# Changing a minibinder against an AcrR-family regulator

The target is an AcrR-family DNA-binding transcriptional regulator from Alphaproteobacteria.

Target sequence: MLAEGGVDNVRVEPLARRLNVTKGGFYWHFRDRADVLAVMLERWRDGRVAVIVRHVAPGEDEDAEAVLRRLLDRYLDHPNPRGSAIEMAVRDWARHDPAAAEAVAEVDRARLAHVTPLFESLGMDACEARARARLFYAYVFGQNLLTPGTGDAAETTRVSDRITAILLGRDASA

Starting binder: NESRIEELKDYLRYNRVMILLVEEEIEILEEEEEDGDEEVKKELEFFKELLKQLRKDFKAAEKEYIKAKKKQ

Computed backbone of the complex, before any changes:
Amino acid sequence: MLAEGGVDNVRVEPLARRLNVTKGGFYWHFRDRADVLAVMLERWRDGRVAVIVRHVAPGEDEDAEAVLRRLLDRYLDHPNPRGSAIEMAVRDWARHDPAAAEAVAEVDRARLAHVTPLFESLGMDACEARARARLFYAYVFGQNLLTPGTGDAAETTRVSDRITAILLGRDASA
Amino acid sequence: NESRIEELKDYLRYNRVMILLVEEEIEILEEEEEDGDEEVKKELEFFKELLKQLRKDFKAAEKEYIKAKKKQ
């Protein structure tokens, strides 16, 4: 918490108290800025976990490789710029706040816990599956940080296809 | 001073995270409101009021930050 008398006096408490009293059946407990953020972090975390669980669930006739390819396509080809901006902001703030750090850790644990069994279903042992799950998300989070190459679009696609094959263990000859 | 500038930067970061999180919650609730749930409607009203206050607070803190930085 920031010291009293600083910017902490920019004011959640009057709004939270006023709204809390008047909402009747819906109940929000806010004492200060940290209380509001804790609630919003909890909702963010739970929403992210729910999305992860839903996206990992297999469709009809979908084996583990199909699920993993669909996940990768969703993360790379169907960007969610608002959701990405939110996650980046929460992760940056986690460097300064233990509650945010815990929320991020919980989301990351859920990501890894739900993707690792997919790699095990591809025939990988537990250690290899955990390693590939981490590589999978490291690639998803990191690939947008690289500047675009100056090569042609076909080479860019070919490199991306090679990375996908490596991540899934599908094309060992590559 | 530099301590004041850092406090304002931290608050602006906090406030921006809050604004983004509340905006996302409002979008989710607006889709659920189409189902006519009265609890969703009350929750949506709460977050809209919170967002309004957060935006006011952001503008005020931003002005103080700019003012403090010019004195530096």

All structures here, and all verdicts on whether binding rises, falls or holds, come from computation rather than measurement.

## 1. L21->Q + E39->D

In the incumbent (the best design so far), L21 of the first helix rests on target M40 and W44. E39, in the second helix, has no steady contact. Would one anticipate weaker binding from this candidate?

Prediction: Yes, much weaker, so neither change is kept. No reliable pose emerges. A polar amide probably suits this greasy patch poorly.

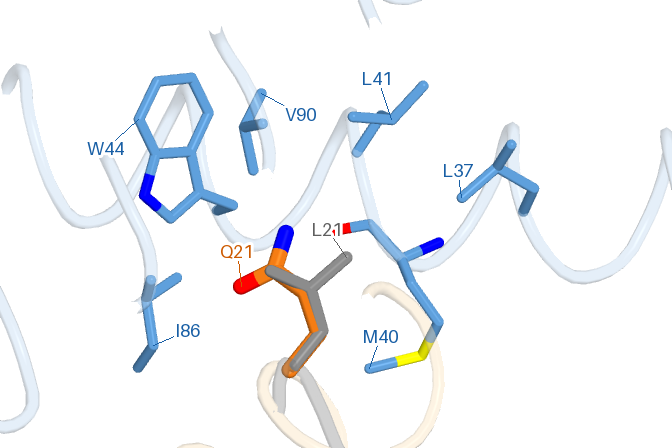
L21->Q overlaid on the incumbent's pose near target M40 and W44, with the old side chain gray, the new one orange and target residues blue. These views use one predicted model apiece and draw its polar contacts as dashes; the text follows the consensus of the predictions, so the two can differ.

## 2. L20->R + E39->S

Binder L20 lies against target I86, while E39 lacks a regular partner. What is the effect on binding?

Prediction: Negative. The candidate's placement is uncertain. Arginine may be too long and charged for a nonpolar contact.

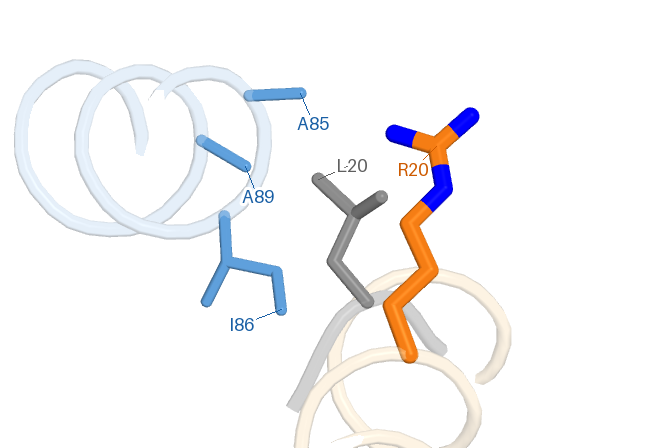
L20->R beside target A85, I86 and A89.

## 3. R13->F + E27->D

Binder R13 forms a salt bridge with target D92 and leans on W93 and H96. Binder E27 pairs with target R82. Are these changes tolerated without loss of affinity?

Prediction: No, affinity is lost. No dependable pose is found. Aspartate keeps its charge, whereas phenylalanine cannot pair with D92, making it the likelier cause.

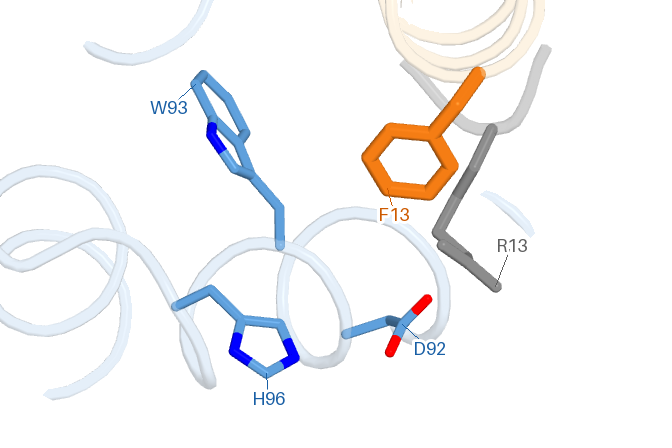
R13->F with target D92, W93 and H96.

## 4. L20->A + E49->D

Binder L20 covers target I86, and E49 has no lasting contact. Were the binder to carry these changes, how would it fare?

Prediction: Likely worse than the incumbent. The model cannot place it confidently. Alanine may be too short to cover I86.

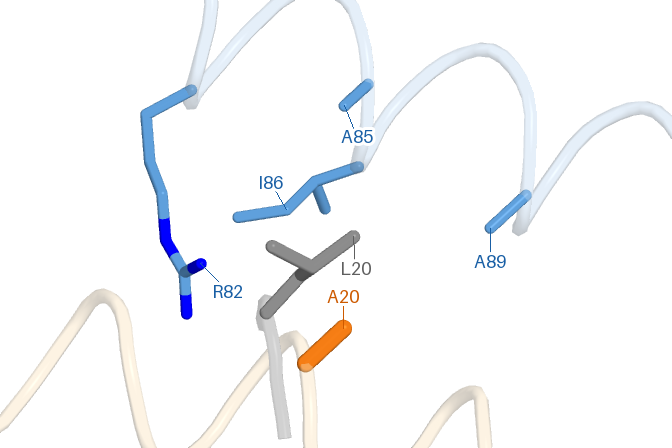
L20->A near target A85, I86 and A89.

## 5. V22->L + E23->L

Binder V22 touches target M40, and E23 bridges to target R82. Could you tell me whether this pair improves affinity?

Prediction: No, affinity is about steady, and the incumbent stays. L22 still meets M40, but L23 only grazes R82. The binder shifts, and its second helix gains contacts with target V12, L15 and L19, perhaps offsetting the lost bridge.

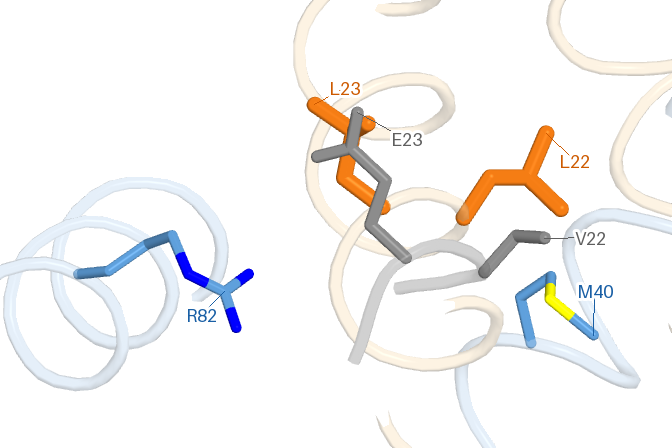
V22->L + E23->L with target M40 and R82.

## 6. V22->F + E25->I

Binder V22 and E25 both touch target M40, and E25 also forms a salt bridge with target R43. Would I regret ordering this candidate?

Prediction: Probably, as binding gets much worse. No convincing pose remains. Isoleucine cannot pair with R43, and phenylalanine may crowd a spot that accepts leucine.

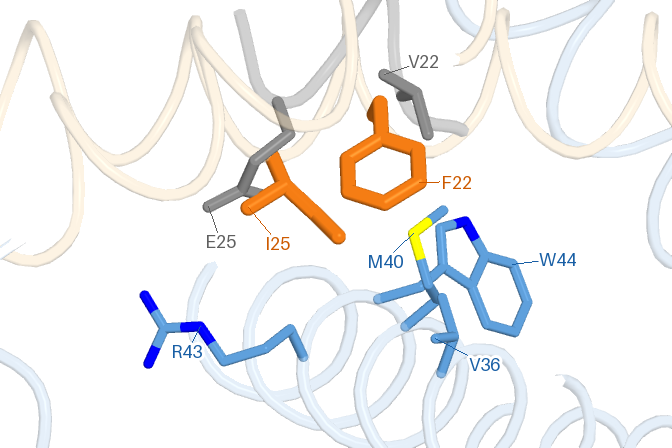
V22->F + E25->I near target V36, M40, R43 and W44.

## 7. E24->Q + E43->Q

Binder E24 sits on target I86. Binder E43 touches target W28 and bridges to R43. Would one anticipate weaker binding from these changes?

Prediction: No, one would anticipate far better binding, and this becomes the incumbent. The glutamines keep the I86 and W28 contacts. In a shifted pose, binder R13 gains a hydrogen bond to target H96, while binder M18 leaves target M40. Despite the lost salt bridge, neutral amides may sit more comfortably against nonpolar surfaces, though neither change is tested alone.

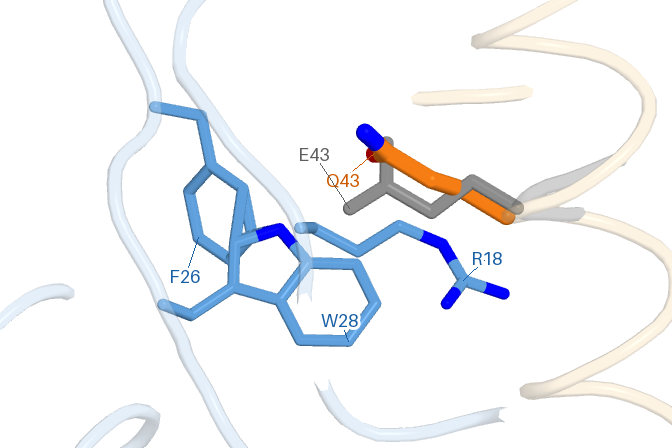
E43->Q with target R18, F26 and W28.

## 8. V17->L + L20->I

Binder V17 nestles against target A89, V90 and W93, and L20 against I86. What is the effect on binding?

Prediction: Negative. L17 additionally reaches target L37, and I20 keeps I86. However, the pose moves, separating binder R13 from target H96 and binder E25 from target M40. Extra bulk or altered branching may disturb a close fit.

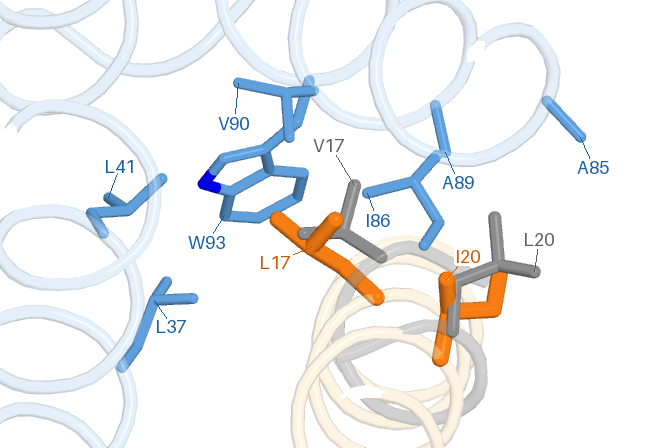
V17->L + L20->I among target L37, I86, A89, V90 and W93.

## 9. M18->F + F47->L

Binder M18 contacts target V36 and L37, while F47 contacts target F30 and M40. Is this pair tolerated without loss of affinity?

Prediction: Yes, affinity even improves, and both changes are carried forward. F18 adds target R33 to its partners, while L47 only brushes M40. As the pose adjusts, binder R16 meets target A89 and binder V22 meets M40, although R13 and Y14 lose hydrogen bonds. The ring at 18 may fill its site better, but the pair shares the credit.

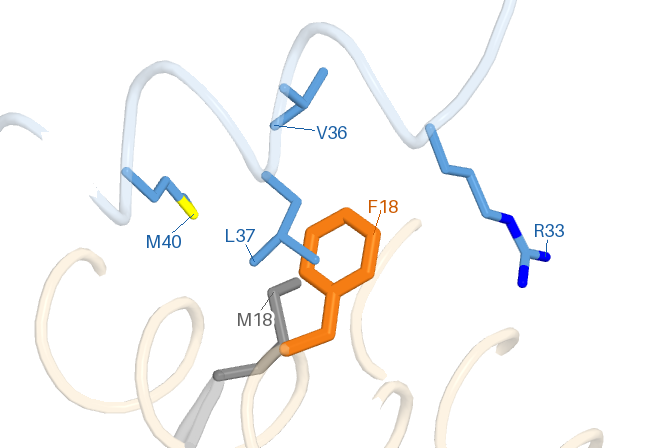
M18->F against target R33, V36, L37 and M40.

## 10. L20->V + L50->P

Binder L20 rests on target I86, and L50 skims target R33 and V36. How would a binder carrying these changes fare?

Prediction: Likely far worse than the incumbent. Its pose is unresolved. Proline may disrupt the second helix, and valine offers I86 less surface.

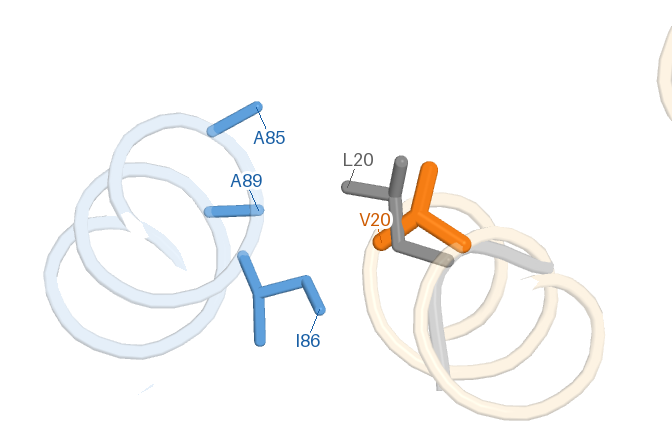
L20->V overlaid on the incumbent's pose near target A85, I86 and A89.

## 11. L21->A + L50->M

Binder L21 lies on target M40 and W44, with L50 just reaching target R33 and V36. Can you tell me whether these changes improve affinity?

Prediction: No, affinity drops sharply. No trustworthy pose appears. Alanine probably leaves a hydrophobic space unfilled, though methionine may contribute.

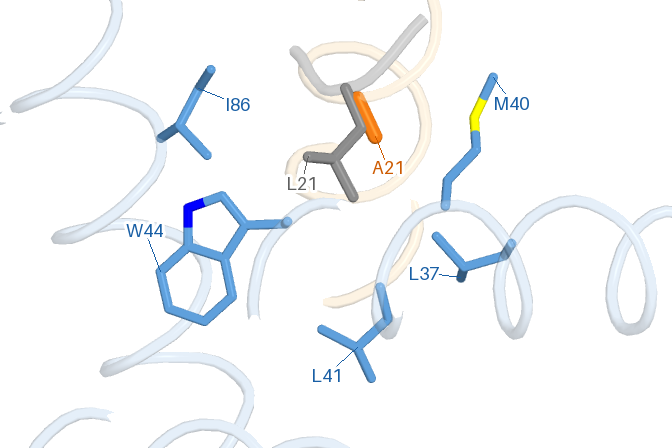
L21->A overlaid on the incumbent's pose near target M40 and W44.

## 12. Y11->F + L20->I

Binder Y11 makes only glancing contact with target R33, and L20 sits on I86. Is this an order I would regret?

Prediction: Probably, since binding gets far worse. F11 meets target V7 and I20 retains I86, but the binder shifts and loses packing against target D92, A89 and M40. Isoleucine at 20 again accompanies a loss, suggesting that leucine's shape matters.

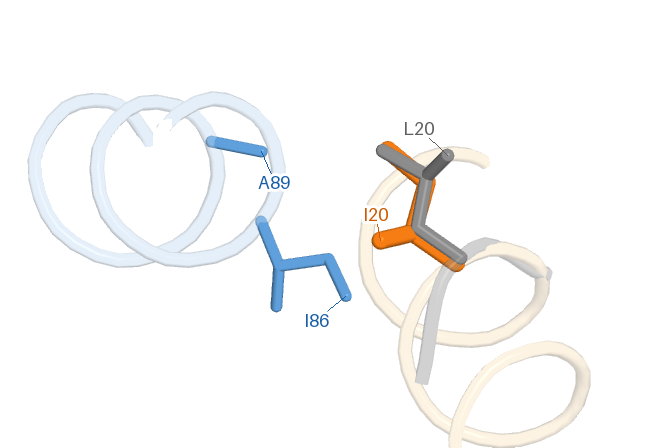
L20->I beside target I86 and A89.

## 13. F18->Y + F46->Y

Binder F18 contacts target R33, V36 and L37, and F46 contacts target Y27 and F30. Would one anticipate weaker binding here?

Prediction: Yes, weaker binding is anticipated. Y18 loses L37, and Y46 moves to target V12, A16, L19 and W28. Binder R16 also leaves target A89. The added hydroxyls may be unwelcome in these largely nonpolar surroundings.

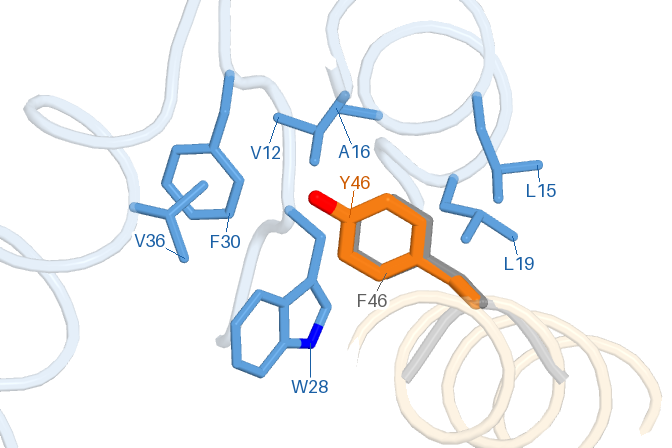
F46->Y near target V12, A16, L19, W28 and F30.

## 14. L21->H + E39->D

Binder L21 meets target M40 and W44, and E39 now touches target K23. How is binding affected?

Prediction: Negatively, and strongly so. The pose cannot be pinned down. Histidine, like glutamine, is probably too polar here, although both candidates also carry E39->D.

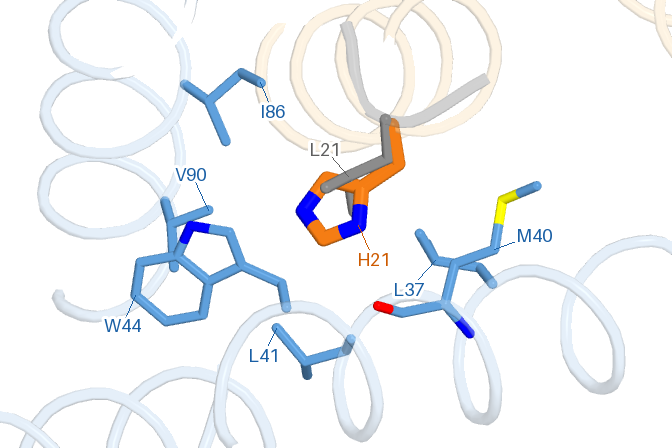
L21->H overlaid on the incumbent's pose near target L37, M40 and W44.

## 15. L47->I + Q53->E

Binder L47 lightly touches target M40, as Q53 does target R33. Does affinity survive these changes?

Prediction: No, some is lost. Both contacts remain faint, and E53 forms no bridge with R33. The pose shifts, costing binder R16 its contact with target A89 and binder E23 its bridge to target R82. The local contacts do not explain why.

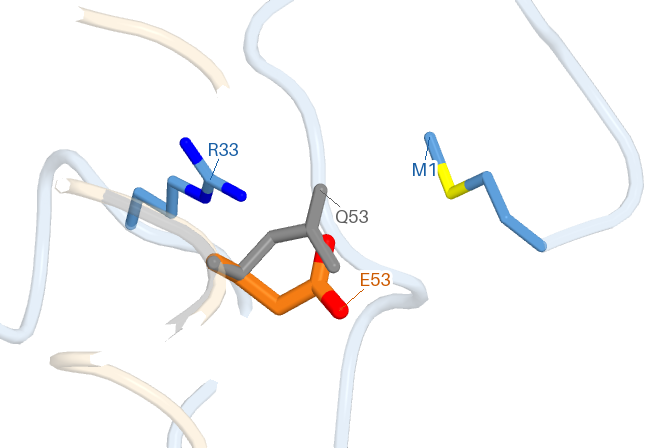
Q53->E with target M1 and R33.

## 16. L21->F + E27->D

Binder L21 rests against target M40 and W44, and E27 pairs with target R82. Were the binder to carry this pair, how would it fare?

Prediction: Likely better, making it the new incumbent. F21 keeps both partners and adds target L37, L41, I86 and V90. D27 preserves the R82 bridge, though binder E23 loses its own as the pose shifts. A large nonpolar ring plausibly fills a pocket that small or polar side chains cannot satisfy, but D27 may also help.

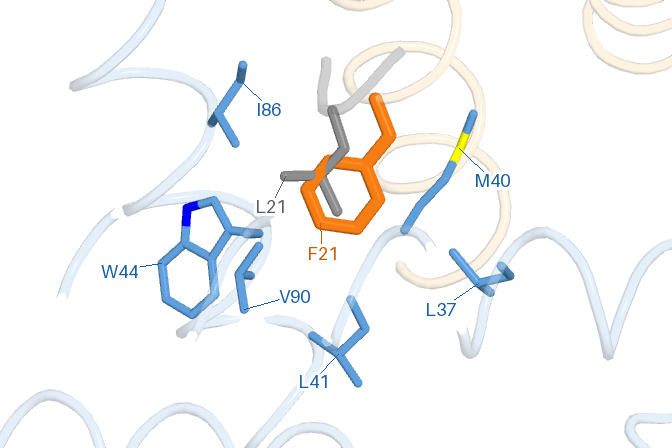
L21->F among target L37, M40, L41, W44, I86 and V90.

## 17. E25->Y + L50->M

Binder E25 touches target M40 and bridges to R43, while L50 leans on target R33. Could you say whether this candidate improves affinity?

Prediction: No, affinity falls steeply. In a shifted pose, Y25 keeps M40 but forfeits the bridge, and M50 moves to target V36. As with isoleucine at 25, the missing charge is a plausible cause, though M50 also appears in an earlier large loss.

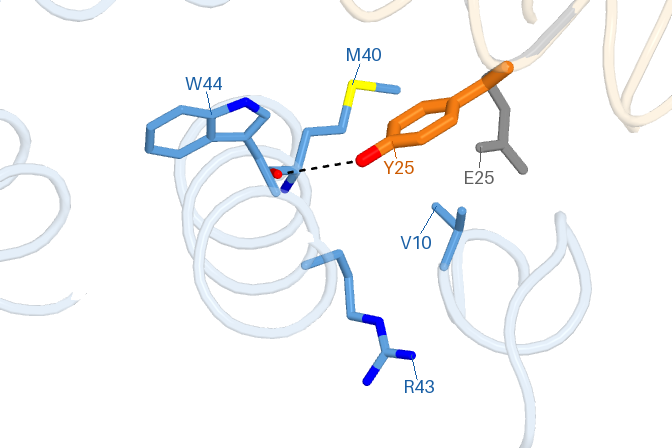
E25->Y near target M40, R43 and W44.

## 18. Y14->P + I28->E

Binder Y14 lies against target L37 and W93, and I28 has no stable contact. Would I regret ordering this one?

Prediction: Not really, as binding is about unchanged, but the incumbent stays. P14 keeps only W93, E28 finds no partner, and the pose shifts. The contacts do not explain why a helix-straining proline is tolerated.

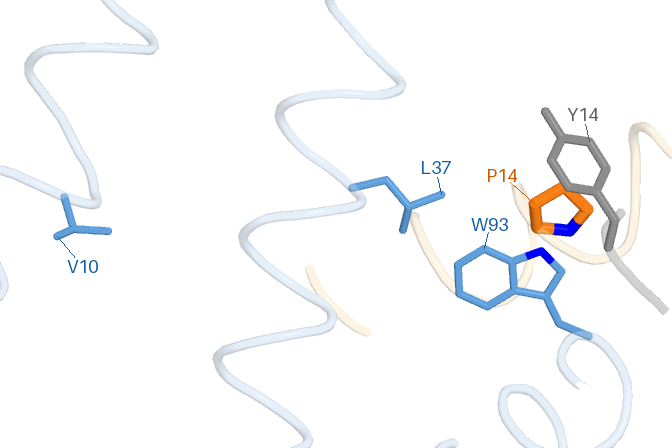
Y14->P with target V10, L37 and W93.

## What the predictions favor

The best design is candidate 16, with a confidently modelled interface and far better predicted binding than the start. It carries M18->F + L21->F + E24->Q + E27->D + E43->Q + F47->L.

Final binder: NESRIEELKDYLRYNRVFILFVEQEIDILEEEEEDGDEEVKKQLEFLKELLKQLRKDFKAAEKEYIKAKKKQ

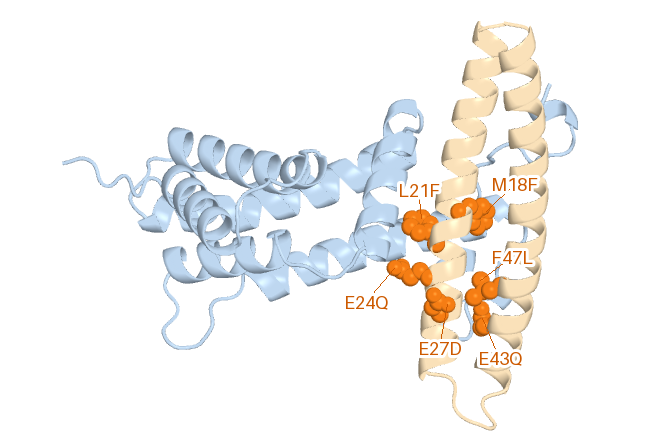
The final complex, with the target pale blue, the binder pale orange and side chains that differ from the start as orange spheres.

Since changes come in pairs, each positional preference is an inference. The predictions favor a hydrophobic face on the binder's first helix: phenylalanine at 21 in the pocket around target M40 and W44, phenylalanine at 18 against target V36 and L37, valine at 17 by target W93, and leucine at 20 on target I86.

Around that core, they favor arginine at binder position 13 for target D92, glutamate at 25 for target R43, and an acid at 27 for target R82. Neutral glutamines are preferred at 24 and 43. The second helix adds nonpolar contacts, notably through F46 against target Y27 and V36, while positions 14 and 23 appear more forgiving.

The predictions argue against small or polar residues at 21, any of the tested replacements for L20 or L50, removing the charge at 13 or 25, a bulky ring at 22, and tyrosines at 18 and 46 together.